Side-chain choices for a minibinder against a 4'-phosphopantetheinyl transferase

This site on a Bacillaceae 4'-phosphopantetheinyl transferase posed a problem of mixed chemistry. Leucines and aromatic rings lay among serines, carboxylates and lysines, so a binder had to cover nonpolar surface without stripping water from polar groups and leaving them unpaired. All structures were computed, and each verdict on binding came from scoring a predicted interface, not from measurement.

Target sequence: MSQIPMERQERVRRYVREEDAIRSLCGSLLTQYVIWKELKAVNFSYSYNKYGKPFVSEFPSFHYNLSHSHNWVVCATDDNEVGIDIEKIKDIDLGIAERFFTPSEFAEIQRKSSFEQIACFYEYWTMKESYIKALGKGLSIPLNSFCIREENGEYQTIDQNSKLYFFNQLYLDNEYKLAVCSKKKIIDIKVQYVNMENFNKIYQTKSSTILF

Starting 76-residue minibinder: MIRVVVFLGDVIQVLARDDPVNAPAVDLIRAALDLVLTRGVPLSEVRARDGSDDDDVDDDGLTRFDRRLDAYERDR

Modelled complex:
Amino acid sequence: MSQIPMERQERVRRYVREEDAIRSLCGSLLTQYVIWKELKAVNFSYSYNKYGKPFVSEFPSFHYNLSHSHNWVVCATDDNEVGIDIEKIKDIDLGIAERFFTPSEFAEIQRKSSFEQIACFYEYWTMKESYIKALGKGLSIPLNSFCIREENGEYQTIDQNSKLYFFNQLYLDNEYKLAVCSKKKIIDIKVQYVNMENFNKIYQTKSSTILF
Amino acid sequence: MIRVVVFLGDVIQVLARDDPVNAPAVDLIRAALDLVLTRGVPLSEVRARDGSDDDDVDDDGLTRFDRRLDAYERDR
Repeated sequence: MSQIPMERQERVRRYVREEDAIRSLCGSLLTQYVIWKELKAVNFSYSYNKYGKPFVSEFPSFHYNLSHSHNWVVCATDDNEVGIDIEKIKDIDLGIAERFFTPSEFAEIQRKSSFEQIACFYEYWTMKESYIKALGKGLSIPLNSFCIREENGEYQTIDQNSKLYFFNQLYLDNEYKLAVCSKKKIIDIKVQYVNMENFNKIYQTKSSTILF
Repeated sequence: MIRVVVFLGDVIQVLARDDPVNAPAVDLIRAALDLVLTRGVPLSEVRARDGSDDDDVDDDGLTRFDRRLDAYERDR
């Protein structure tokens, strides 16, 4: 970093900020598209719980959660609390898992071949994040305060009130891990792929200012 | 209840390659980007806080993942 010219460093920072802003704005569009498609609502207000998780108070049985990473923006919806997390697989110090995951989760990662350990880390990371987001309590929940276990081919965990939560891992491409967390044991997950043309449909019918 | 996982692919390429004249959603995003990136308006003033809580990315690009690492390191 210190040997990179300052002008080049500034261009890298600007590019990172632009990509983050695009992902965030696309997340806003995706959320509005999903609400329009599921509820036929174009004018609604976001409310927030005390931890900052947004919801649409006009439609209390509608639950959603948003995540994005690099080239992907994803949204899950359900009639119960739901969480979704997507992460691009990157090289990482697995000592993070030893420190912050439960011992049994770290042991499962260690049992993989060295080639598979990073992918396994992101499987647990995305499942754990999706659970925290389903609960809607933010960073107040330590990652090692709950354990995700495989039972008969299904990953699950139990919250502090003895309620079960279930996980689904979805495939998008080889560079990402994607997990959904829900209260339903058997979930028919329907995946819809959308592009900017799909978004145009809602904004052709919406008379609003710049965004959102 | 139907669950929808929605995929936008290459977000940057979609915005760069769409027909900006005939694409109202692209025009809205480009106008918002001009406010944020060129005119210095904070992203929080351009959009509602609608679901990016888990990706708690601020104007400096810090993610929820980065903030969790910082929080755990401070507990040492």

The first variant combined binder mutations P24A and F65V and was inferior to the start by the score. In the binder's second helix, P24 had rested against target N200 and Q204, while F65 in its fourth helix had covered target I92 and W125. Trimming both plausibly cost nonpolar contact, but the variant could not be placed reliably, and neither mutation could be blamed alone.

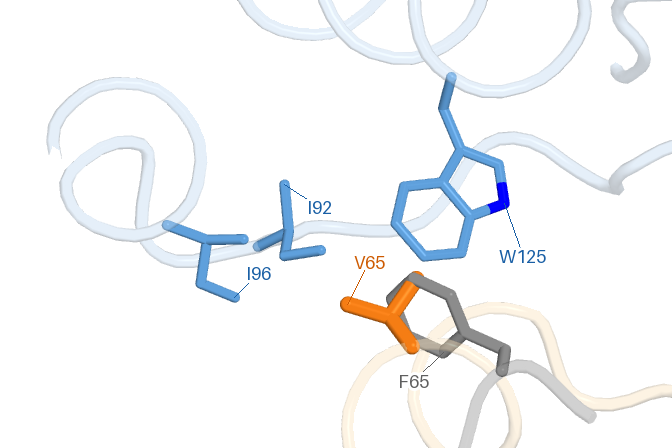
F65V near target I92, I96 and W125, with the old side chain gray, the new one orange and target residues blue. Throughout, dashed lines are the polar contacts of just the one model drawn; the discussion ignores those that don't recur across predictions.

A25S with D50S also underperformed the start in silico. Binder A25 had sat against target F199 and N200. D50, in the binder's third helix, had hydrogen-bonded to target S28 and, through its backbone, to target Y64. With no dependable model of the complex, the role of each serine remained unknown.

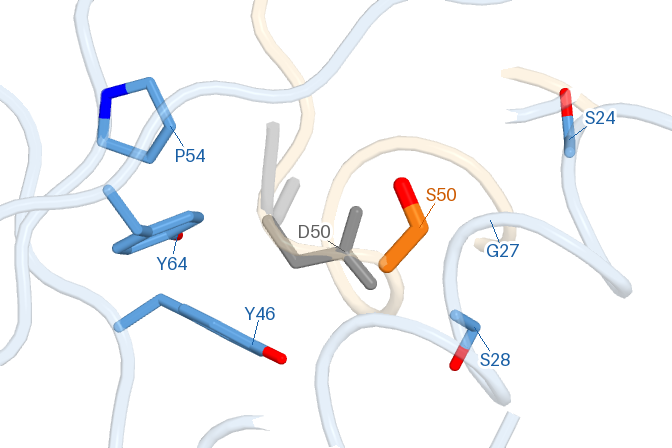
D50S with target S28, Y46 and Y64.

A48Y, in the third helix, was computed to be unfavorable. The alanine had touched target Y46, and a phenol ring may have been too large for that space, although the variant's placement was too uncertain to tell.

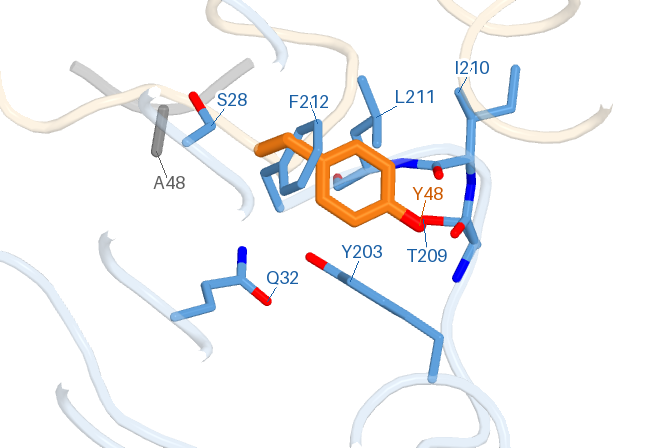
A48Y laid onto the earlier design's pose, near target S28, Q32, L211 and F212.

With A32G the modelled interface improved, and this variant replaced the start as the working design. The second-helix alanine had pressed on target L25, whereas glycine only grazed L25 and F212. Binder P24 and L33 gained contacts with target Y203 and E18, respectively, while the third helix lost some. Removing the methyl group may have let the helices settle differently.

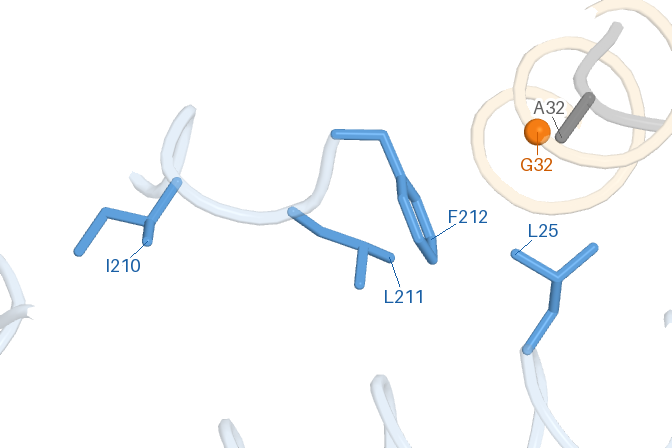
A32G beside target L25, L211 and F212.

D53A, in the loop after the third helix, outperformed the working design in silico and was kept. The aspartate had only brushed target K53 and K133, without a salt bridge. Alanine lay lightly against target Y48, P54 and L66, and neighboring binder S52 gained a hydrogen bond to target S28. Shedding a poorly paired charge probably helped this acidic loop approach the surface.

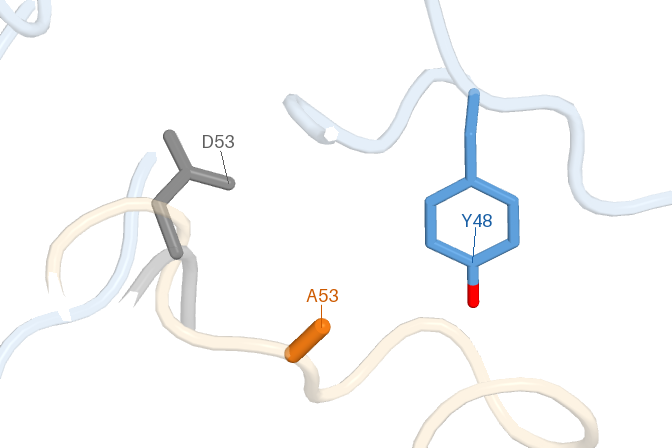
D53A and target Y48, with the old binder laid onto the new pose.

G9H left the modelled interface about as good as before and was not retained. This loop position after the binder's strand kept its backbone hydrogen bond with target N71, and the imidazole added contact with target C26 and N71. Binder V14 and L15 lost touch with target I22, however, perhaps cancelling the gain.

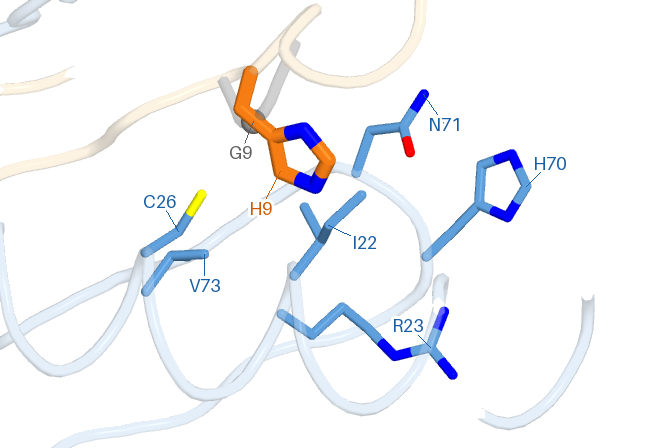
G9H among target I22, C26 and N71.

I29V was expected to reduce affinity and was dropped. From the second helix, isoleucine had reached target L25, L29 and M196. Valine kept the leucines but lost the methionine, suggesting that the extra carbon helped span this hydrophobic patch.

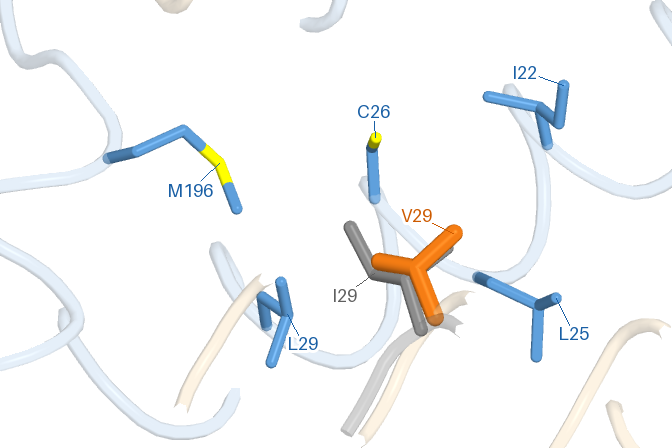
I29V with target L25, L29 and M196.

D54Y was roughly neutral by the score, so the aspartate stayed. In the working design this loop residue touched target H68 and formed a salt bridge with target K133, whereas tyrosine found no consistent partner. The contacts did not explain why that loss cost so little.

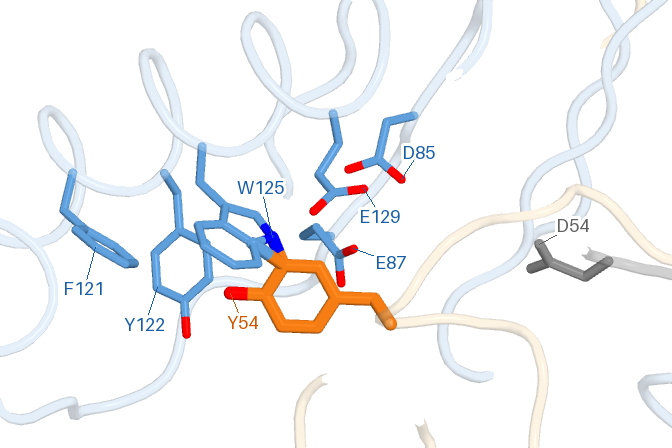
D54Y with target D85, E87, W125 and E129, the old binder laid onto the new pose.

Y72Q likewise made little computed difference and was set aside. The fourth-helix tyrosine had hydrogen-bonded to target D93 and lain along G95, I96 and R99. Glutamine instead met target F100, P142 and L143, while binder R68 gained contact with target I132 and L139. One set of interactions apparently stood in for another.

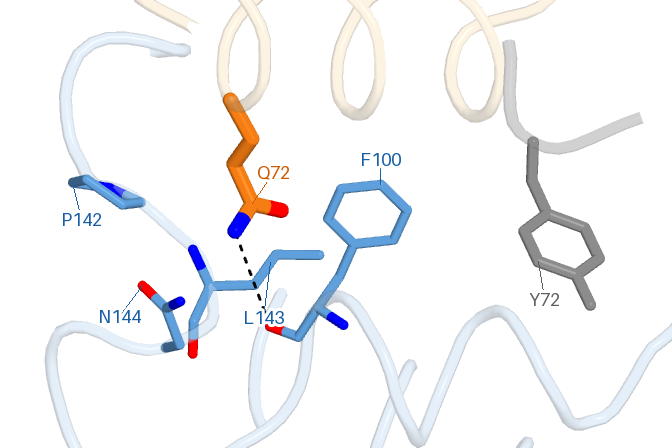
Y72Q near target F100, P142 and L143, with the old binder superposed on the new pose.

When F7Y and F65Y were made together, the modelled interface deteriorated, and both phenylalanines stayed. On the binder's strand, F7 had nestled among target C26, L30, V73, V194, M196 and F199, pairing its backbone with V73. Tyrosine there touched only target N71 and W72, and nearby strand contacts were lost too. Binder Y65 still met target I92 and W125 and hydrogen-bonded to Y122. A hydroxyl disfavored in the greasy pocket around binder position 7 seemed the likelier cause, but neither mutation was tested alone.

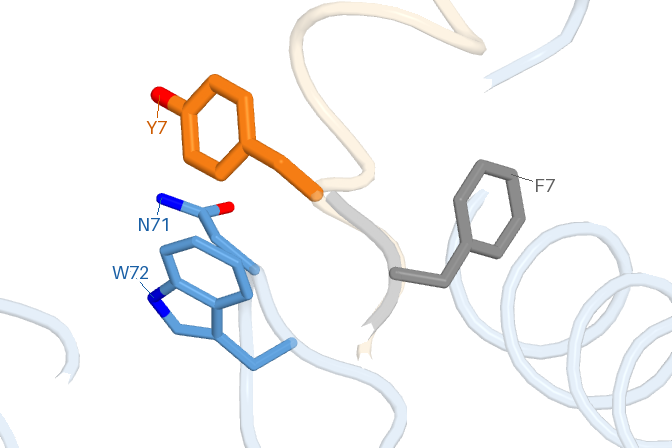
F7Y with target N71 and W72, the old binder laid onto the new pose.

D50M was superior by the score and joined the working design. Methionine gave up the aspartate's hydrogen bond to target S28 but still lay against that serine, kept the backbone bond to target Y46 and reached target F212. A flexible nonpolar chain presumably suited these partly hydrophobic surroundings better than a carboxylate, which is costly to desolvate.

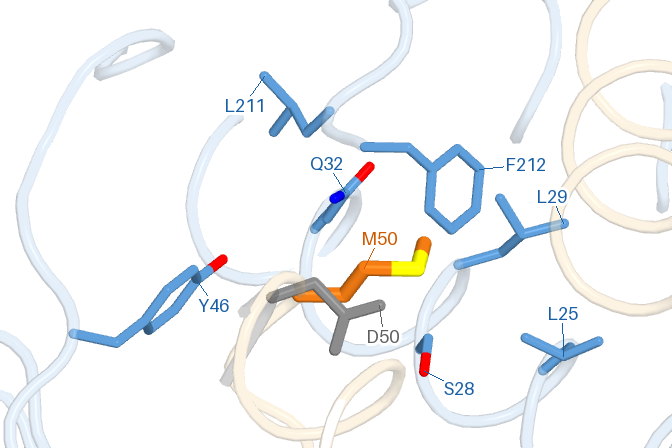
D50M among target L25, S28, Y46 and F212.

G9S underperformed in silico and was discarded. Serine preserved the backbone pairing with target N71 and added a hydrogen bond to that residue's backbone, while contacts shifted along the binder's second and third helices. The local contacts offered no explanation, and since histidine had been tolerated, neither did simple crowding or a strict need for glycine.

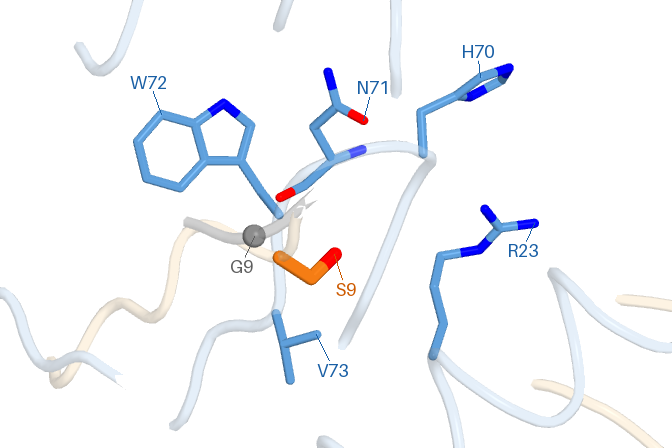
G9S beside target H70, N71 and W72.

The pair I12V and R64Y was computed to be favorable, and both were carried forward. In the first helix, I12 had only skimmed target E19, and valine made no lasting contact. In the fourth, R64 had formed a salt bridge with target E129 and touched K133. Tyrosine lost the bridge but spread across target E129, K133, G138 and L139. That broader coverage could account for the gain, though no variant separated it from I12V.

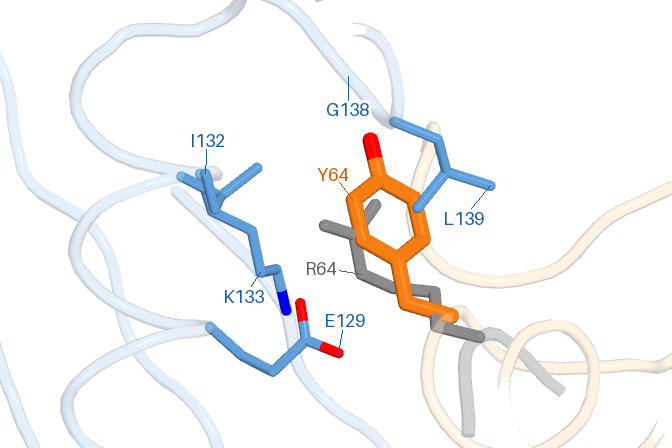
R64Y with target E129, K133, G138 and L139.

A23N with V26L was far inferior to the working design by the score. Binder A23, in the loop before the second helix, had scarcely reached target N200, and asparagine formed a hydrogen bond to it. However, leucine largely lost the contact that binder V26 had made with target M196, and binder A25 no longer rested on target L29 and N200. The start of the helix may have been unseated.

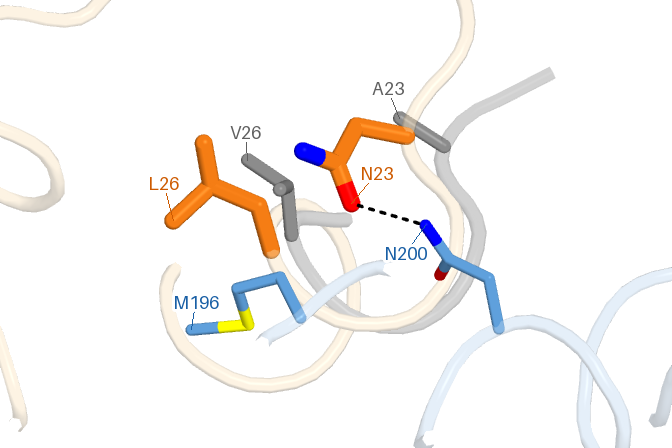
A23N and V26L with target M196 and N200.

V26L alone was also expected to reduce affinity, though less severely, and was not kept. Leucine merely grazed target M196 and N200, and binder V14 again lost target C26. The compact, branched valine seemed to fit the methionine better. The comparison also implied that A23N had added to the penalty alongside leucine, despite its hydrogen bond.

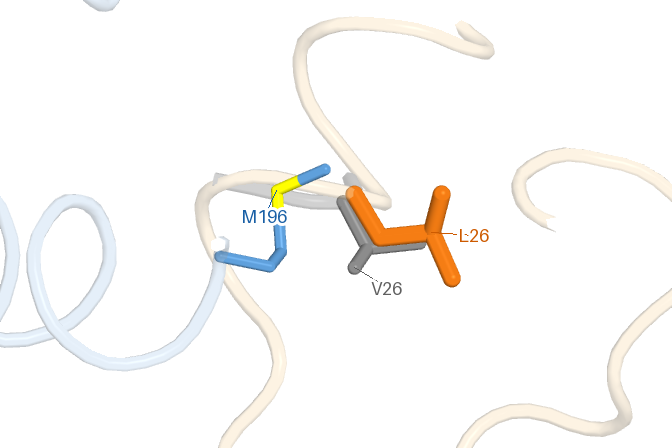
V26L beside target M196.

With M50Y and R76N together, the modelled interface deteriorated sharply. Binder M50 had by then settled against target L25, S28 and L29. Tyrosine kept L25, touched target F212 and made a backbone hydrogen bond to target Q32, but lost S28 and L29. At the binder's C terminus, asparagine gave up the arginine's salt bridge with target D93 and found no steady replacement. The rigid ring, the lost charge pair or both could have been responsible.

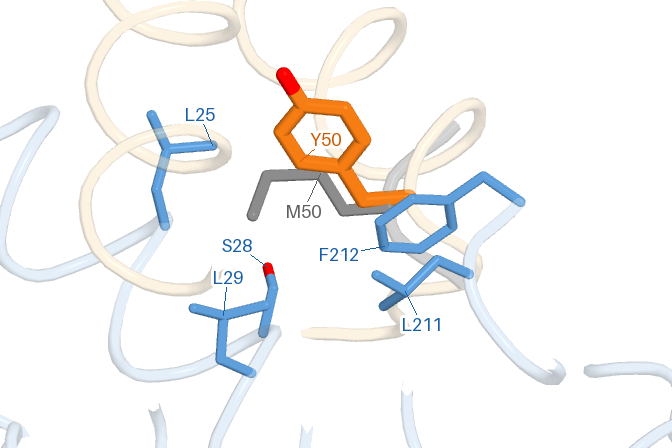
M50Y among target L25, S28, L29 and F212.

The best design overall carried I12V, A32G, D50M, D53A and R64Y. It was far superior to the start by the score, and its interface was predicted with confidence.

Final sequence: MIRVVVFLGDVVQVLARDDPVNAPAVDLIRAGLDLVLTRGVPLSEVRARMGSADDDVDDDGLTYFDRRLDAYERDR

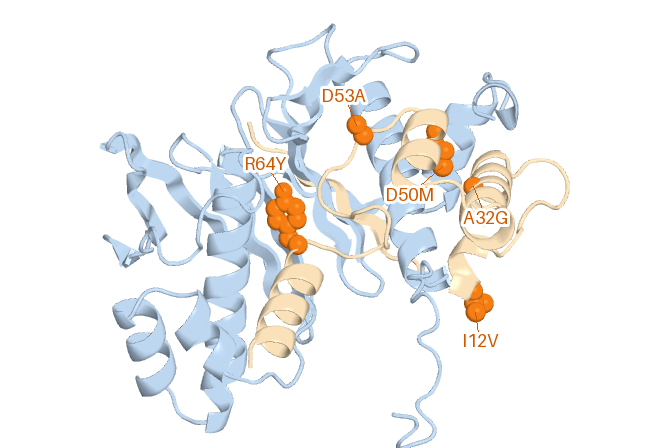
The whole final complex, with the target pale blue, the binder pale orange and side chains that differ from the start as orange spheres.

Taken together, the predictions favored a binder whose N-terminal strand paired its backbone with target strands on both sides and set F7 into the pocket around target V73 and F199. In the binder's second helix they favored closely fitted aliphatic residues, with valine at 26 against target M196, isoleucine at 29 over target L25 and L29, and glycine nearby at 32. Methionine at binder position 50 and alanine at 53 were preferred to aspartates. The best model's fourth helix laid F65 on target I92 and W125 and Y64 on target K133 and L139, while binder R68 and R76 paired with target E129 and D93, although none of these was tested singly. Binder positions 54 and 72 each tolerated a very different side chain.

The predictions argued against shortening binder I29, lengthening V26, or placing tyrosine at 48 or serine at 9, and, on the evidence of paired mutations only, against tyrosine at 7 or 50. An added hydrogen bond was a poor guide to predicted affinity here, and a well-fitted nonpolar side chain was generally a better one.